The target is a DUF6979 family protein from Longimicrobium sp.

Target sequence: MINPKHAGSINEYGDVAIRAVEKIRSGAMVSPAAAWDEAAREVFPCRVHRQKKGCPRGAFLGLCDDGLVLDVPAGSYTRSIDNKAYALRAVELLRSDPNLAVQGRRALWNRVEAKAASHNSQMDVVLALHQNGLLKPR

Starting binder: MSVKLLSKKDIKKLRKLYRKDEIIMMIINELEEGKFESLEDAKNAYQVLLNMIQEKTPNDPEAKKLMKKIKKAIKKLEKML

All structures and binding outcomes here are computed by a model rather than measured.

## Arginine at 44

Asn44, in the binder's third helix, hydrogen-bonds to the backbone of target His49 and rests against target Lys53. Should we worry that arginine in its place might wreck binding?

Yes, predicted binding is far worse, and the model finds no convincing placement. A long, positive side chain probably suits the neighbourhood of Lys53 poorly. The starting design remains the incumbent.

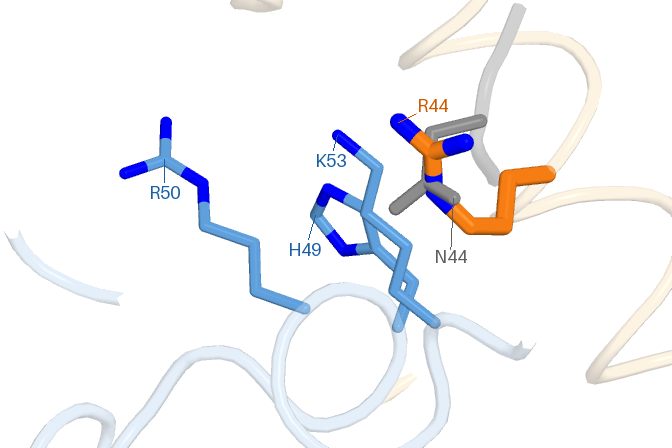
Arginine in place of Asn44 near target His49, Arg50 and Lys53, with the old side chain gray, the new one orange and target residues blue. Throughout, dashed lines are the polar contacts of just the one model drawn; only those that persist from model to model count as bonds in the text.

## Isoleucine at 55

Binder Glu55, in the third helix, has no lasting contact with the target. Does isoleucine in its place damage binding?

It does; predicted binding suffers, and the incumbent stays. Isoleucine makes no steady contact either, so the interface offers no explanation.

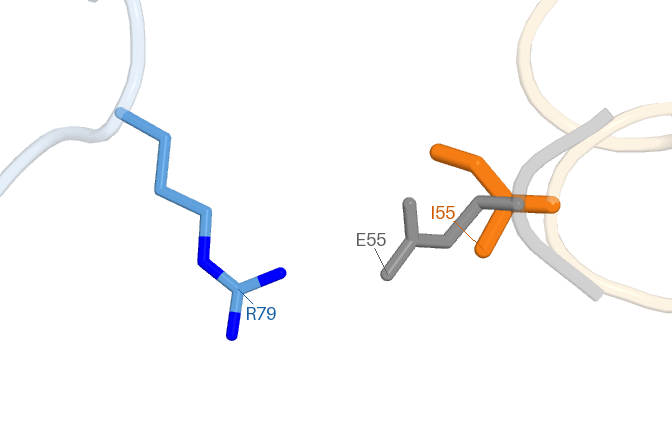
Isoleucine in place of Glu55, with target Arg79.

## Glycine at 45

Binder Ala45, in the third helix, lies against target His49. Does a variant with glycine there outperform the incumbent?

Yes, it is predicted to bind better and becomes the incumbent. Glycine only grazes His49, and binder Glu30 stops packing against that histidine while keeping its hydrogen bonds. Removing the methyl group may give His49 room, but the contacts do not explain the gain.

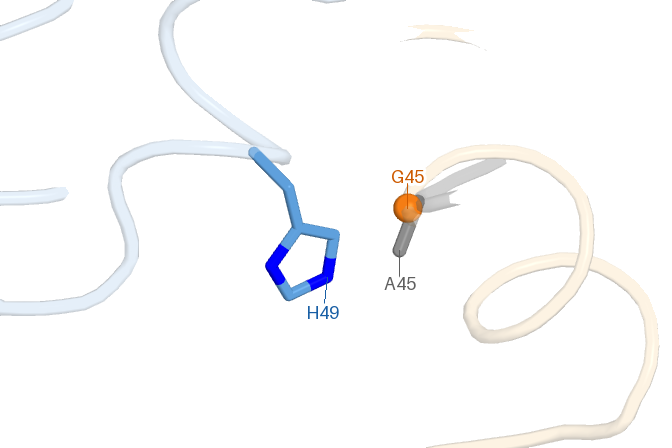
Glycine in place of Ala45, with target His49.

## Alanine at 48

The binder's Val48, in the third helix, packs against target Lys52. Is there reason to fear alanine in its place?

Yes, binding is predicted to worsen sharply, with no reliable docking, and the variant is dropped. Alanine is probably too small to support the hydrocarbon stem of the lysine.

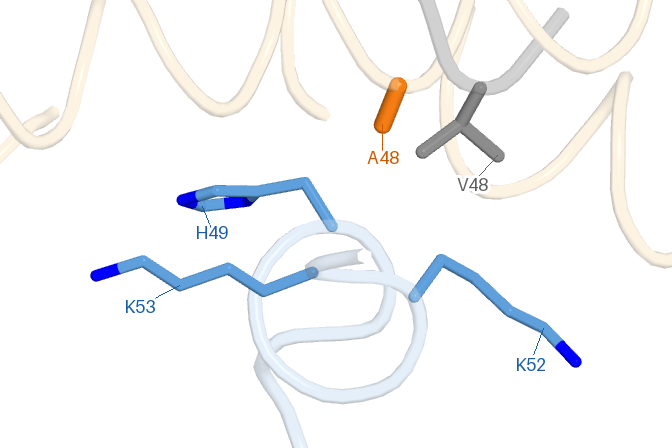
Alanine in place of binder Val48, with target His49, Lys52 and Lys53.

## Tryptophan at 30

Binder Glu30, in the second helix, touches target Arg47 and Val48 and hydrogen-bonds to the backbone of target Val48 and His49 and to the His49 side chain. Does tryptophan in its place harm binding?

It does; predicted binding falls steeply, and the incumbent stands. No trustworthy pose emerges, probably because a bulky ring cannot accept hydrogen bonds as the carboxylate does.

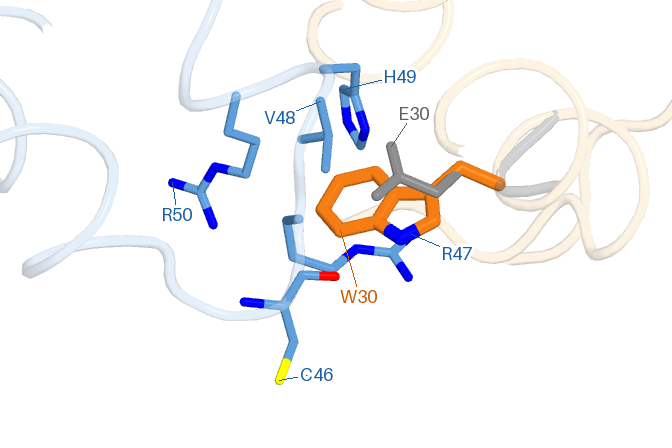
Tryptophan in place of Glu30, overlaid on the earlier pose, with target Cys46 through Arg50.

## Glycine at 41

Binder Asp41, in the third helix, hydrogen-bonds to target His49 and leans on it. Does a variant with glycine there beat the incumbent?

No, it is predicted to underperform badly and is discarded. The model cannot place it with confidence. Glycine removes an acidic partner for His49 and may also loosen the helix.

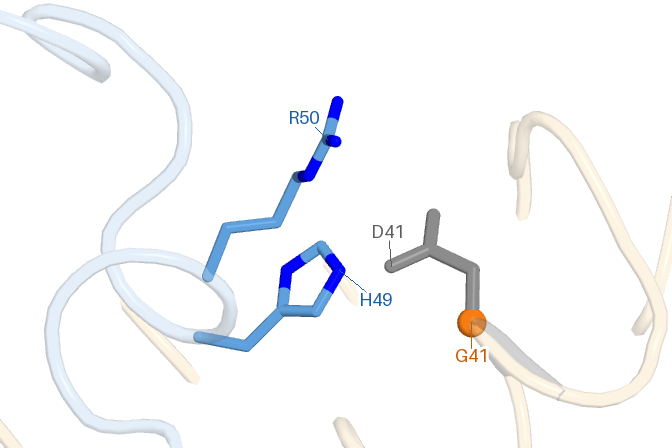
Glycine in place of Asp41, overlaid on the earlier pose, with target His49 and Arg50.

## Glutamine at 35

Lys35, in a binder loop, hydrogen-bonds through its backbone to target Arg47. Should glutamine in its place worry us?

No, it seems to leave predicted binding alone, and the incumbent is retained. Glutamine keeps the same bond, which suggests that the backbone matters more here than the side chain.

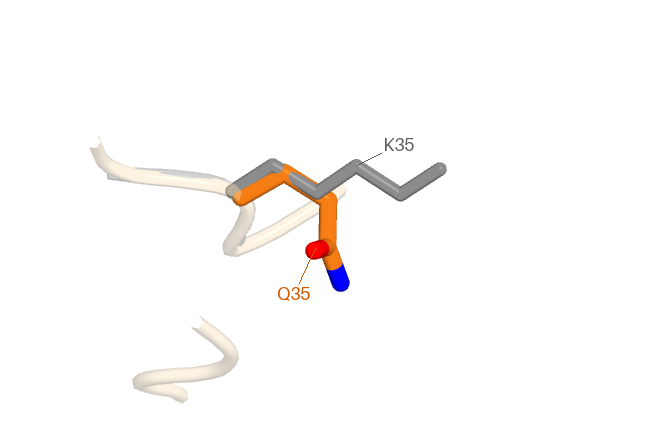
Glutamine in place of Lys35, with no target residue near enough to draw.

## Serine at 33

Binder Glu33, in the second helix, makes no persistent target contact. Does serine in its place hurt binding?

It does; modelled binding declines, so the replacement is not kept. Serine also lacks a steady partner, leaving the loss unexplained by contacts. Removing a negative charge near target Arg47 might contribute.

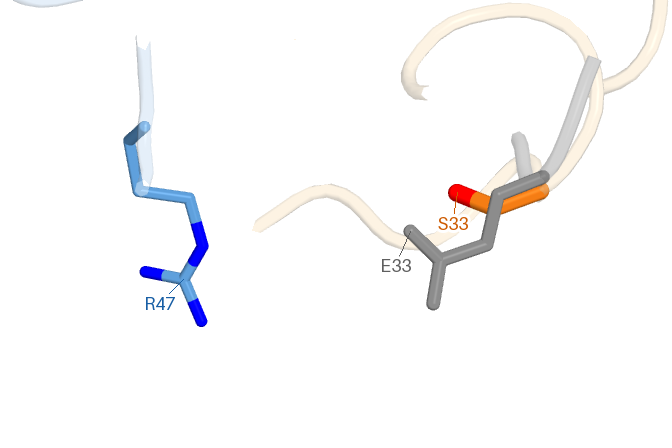
Serine in place of Glu33, with target Arg47.

## Glutamine at 44

Binder Asn44 still bonds to the backbone of target His49 and touches target Lys53. Does a variant with glutamine there outperform the incumbent?

No, it is predicted to bind worse and is set aside. Glutamine keeps those contacts, packs against His49 and hydrogen-bonds to target Tyr13, but binder Asp41 no longer leans on His49. The longer side chain may crowd its neighbour, offsetting the added contacts.

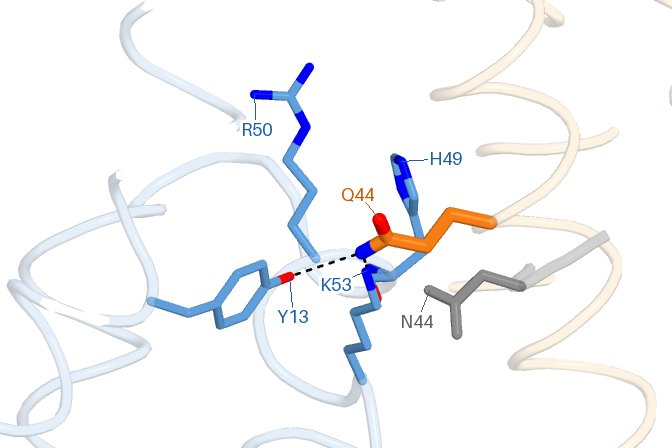
Glutamine in place of Asn44, with target Tyr13, His49, Arg50 and Lys53.

## Leucine at 37

In the incumbent, binder loop residue Glu37 only brushes target Arg50. Could leucine in its place ruin binding?

No, predicted binding is about the same, and the incumbent stays. Leucine settles against Arg50, perhaps making up in nonpolar contact for the lost charge.

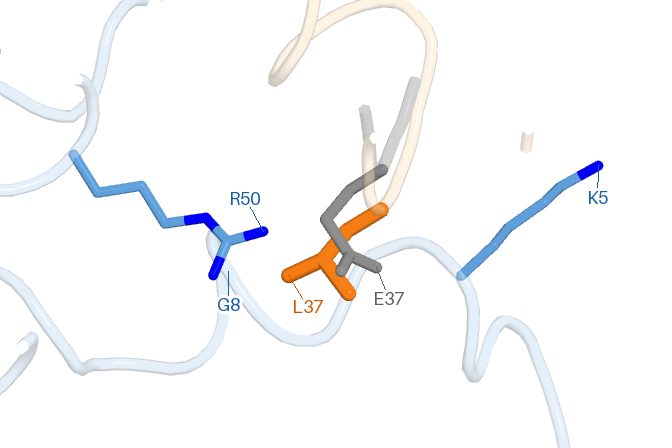
Leucine in place of Glu37, with target Lys5, Gly8 and Arg50.

## Glutamate at 41

Binder Asp41 hydrogen-bonds to target His49 and rests against it. Does glutamate in its place damage binding?

It doesn't; predicted binding improves, and this variant becomes the incumbent. Glutamate keeps the His49 contacts and adds salt bridges to target Arg47 and Arg50. Its extra methylene probably brings the charge within reach of both. Meanwhile, binder Asn44 trades its bond to the His49 backbone for one to target Asn120.

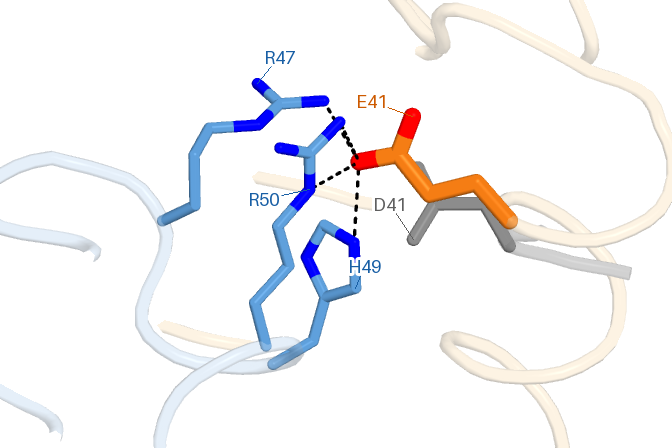
Glutamate in place of Asp41, with target Arg47, His49 and Arg50.

## Aspartate at 44

Binder Asn44 now hydrogen-bonds to target Asn120. Does a variant with aspartate there outdo the incumbent?

Yes, it is predicted to bind better and takes over, carrying Gly45 and Glu41 forward. Aspartate keeps the Asn120 bond, packs against target Lys53 and forms a salt bridge with it. The site seems to favor a short, negative side chain, which fits the losses with the longer glutamine and arginine.

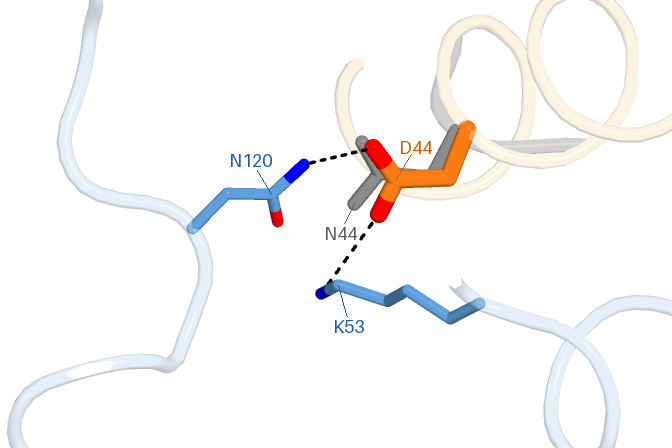
Aspartate in place of Asn44, with target Lys53 and Asn120.

## Aspartate at 36

Phe36, in the binder's loop, sits against target His49. Should we be concerned about aspartate in its place?

Yes, predicted binding is much worse, and the variant is dropped. Aspartate hydrogen-bonds to His49, which binder Ile27 now touches too. However, binder Lys35 and Glu41 lose their links to target Arg47, and binder Ile23 leaves target Lys52. The aromatic ring probably helps hold the surrounding interface in shape.

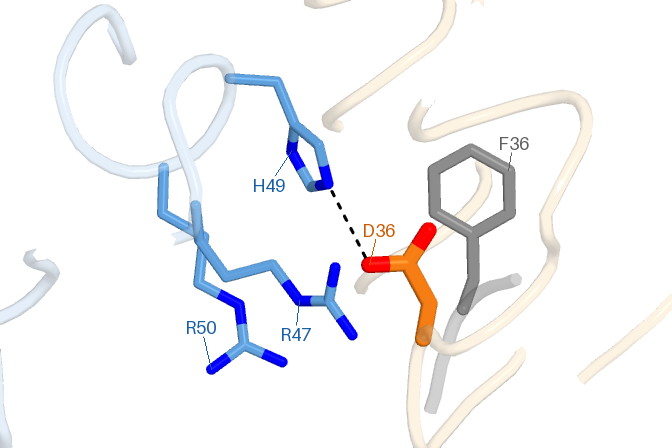
Aspartate in place of Phe36, with target Arg47, His49 and Arg50.

## Tyrosine at 48

Binder Val48 still rests against target Lys52. Does tyrosine in its place impair binding?

It does; predicted binding suffers greatly, with no dependable pose, and the incumbent holds. Tyrosine is probably too large. Since alanine also fares badly, the space seems to fit something close to valine's size.

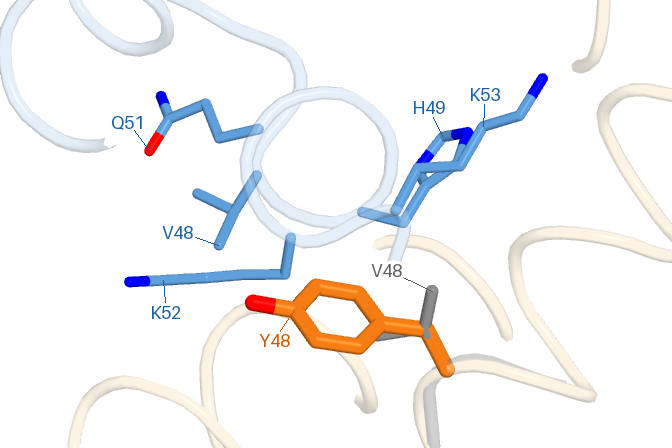
Tyrosine in place of binder Val48, overlaid on the earlier pose, with target Val48, His49, Gln51, Lys52 and Lys53.

## Alanine at 23

Binder Ile23, in the second helix, packs against target Lys52. Does a variant with alanine there surpass the incumbent?

No, it is predicted to fall far short and is not kept. Alanine hardly reaches Lys52. Binder Met52 now touches that lysine and binder Ile27 meets target His49, but these contacts apparently cannot replace isoleucine's nonpolar bulk.

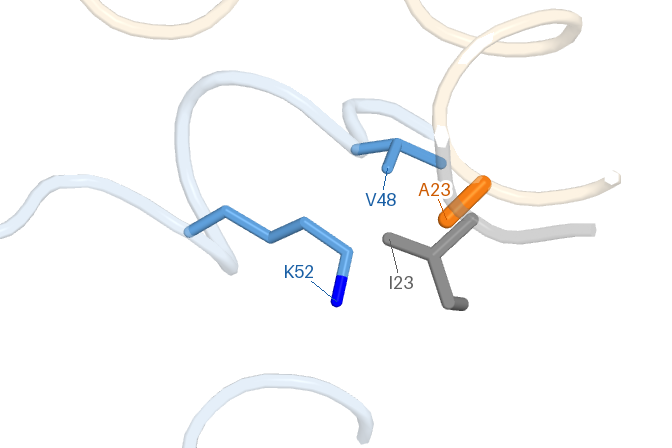
Alanine in place of Ile23, with target Val48 and Lys52.

## Proline at 30

Binder Glu30 still touches target Arg47 and hydrogen-bonds to target Val48 and His49. Is proline in its place cause for worry?

Yes, binding is predicted to worsen drastically, and the incumbent stays. The model settles on no credible placement. Proline lacks the carboxylate and may also distort the second helix.

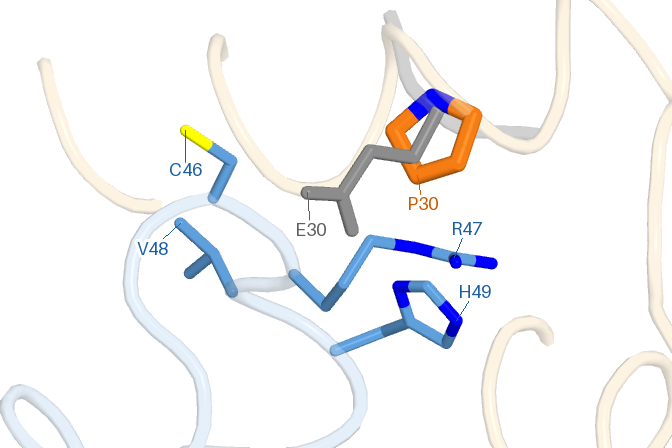
Proline in place of Glu30, overlaid on the earlier pose, with target Cys46 through His49.

## Leucine at 41

Binder Glu41 forms salt bridges with target Arg47 and Arg50, and both bonds to and touches target His49. Does leucine in its place weaken binding?

It does; predicted binding drops far, and glutamate stays. Leucine merely rests against Arg50. Binder Ile27 gains contact with His49, and binder Val48 with His49 and target Lys53, but packing seems a poor substitute for an acid here.

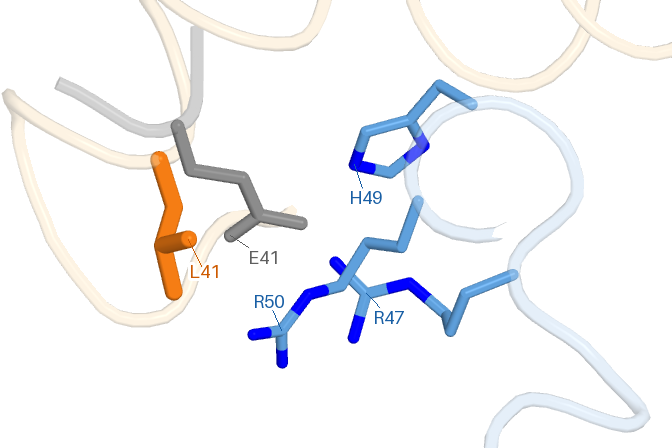
Leucine in place of Glu41, with target Arg47, His49 and Arg50.

## Alanine at 37

In the present incumbent, binder Glu37 forms a salt bridge with target Arg50. Does a variant with alanine there perform better?

No, it is predicted to underperform and is discarded. Alanine has no steady target contact. Leucine, tolerated in an earlier design, could at least reach Arg50, so length may matter as well as charge.

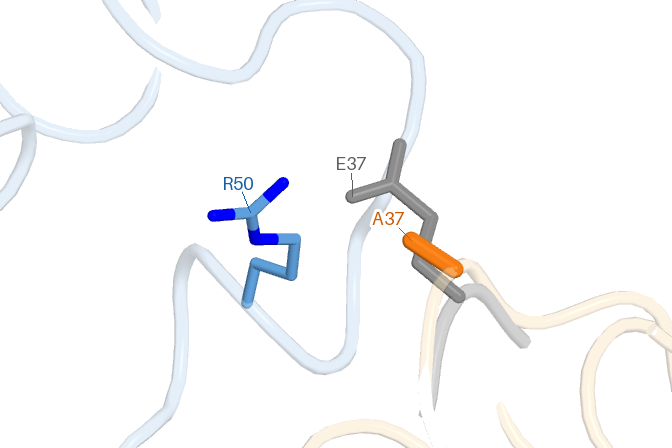
Alanine in place of Glu37, with target Arg50.

## Lysine at 30

Binder Glu30 retains its contact with target Arg47 and its hydrogen bonds to target Val48 and His49. Should we fear lysine in its place?

Yes, predicted binding is far worse, with no convincing pose, and the incumbent remains. Lysine brings positive charge beside Arg47 and, like tryptophan and proline, cannot accept the carboxylate's hydrogen bonds, the likely common cause.

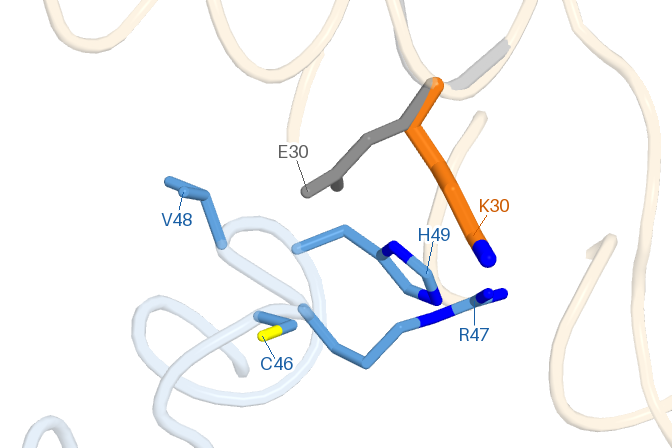
Lysine in place of Glu30, overlaid on the earlier pose, with target Cys46 through His49.

## What the predictions favor

The best design has glutamate in place of Asp41, aspartate in place of Asn44 and glycine in place of Ala45. It is predicted to bind far better than the start, with a confidently modelled interface.

Final binder: MSVKLLSKKDIKKLRKLYRKDEIIMMIINELEEGKFESLEEAKDGYQVLLNMIQEKTPNDPEAKKLMKKIKKAIKKLEKML

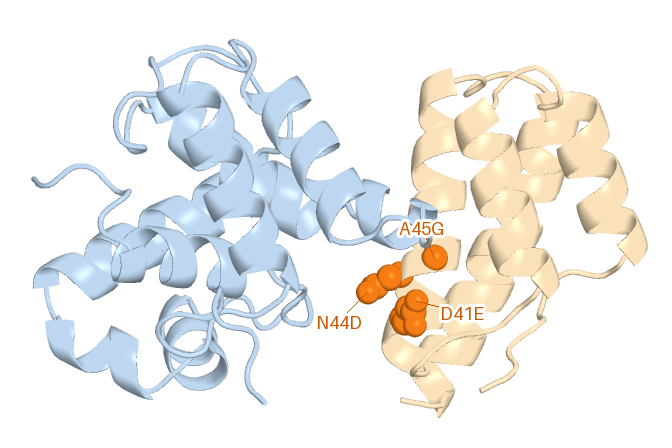
The whole final complex, with the target pale blue, the binder pale orange and the changed side chains as orange spheres.

The predictions favor well-placed acids facing the target's positively charged stretch from Arg47 to Lys53. Binder Glu30 anchors the backbone of target Val48 and His49, Glu41 reaches target Arg47, His49 and Arg50, and the shorter Asp44 meets target Lys53 and Asn120. Binder position 37 seems to need enough length to reach Arg50.

Nonpolar support also counts: binder Phe36 against target His49, and binder Ile23 and Val48 against target Lys52. Binder Met26 and Ile27 cover target Val48, though neither is varied. Glycine is preferred to alanine at binder position 45, while position 35 appears to contribute through its backbone.

In the binder, the predictions argue against positive charge at 30 or 44, losing the acid at 30 or 41, shrinking Ile23, resizing Val48 and swapping Phe36 for an acid. Even Glu33 and Glu55, which lack steady target contacts, cannot be assumed free to change.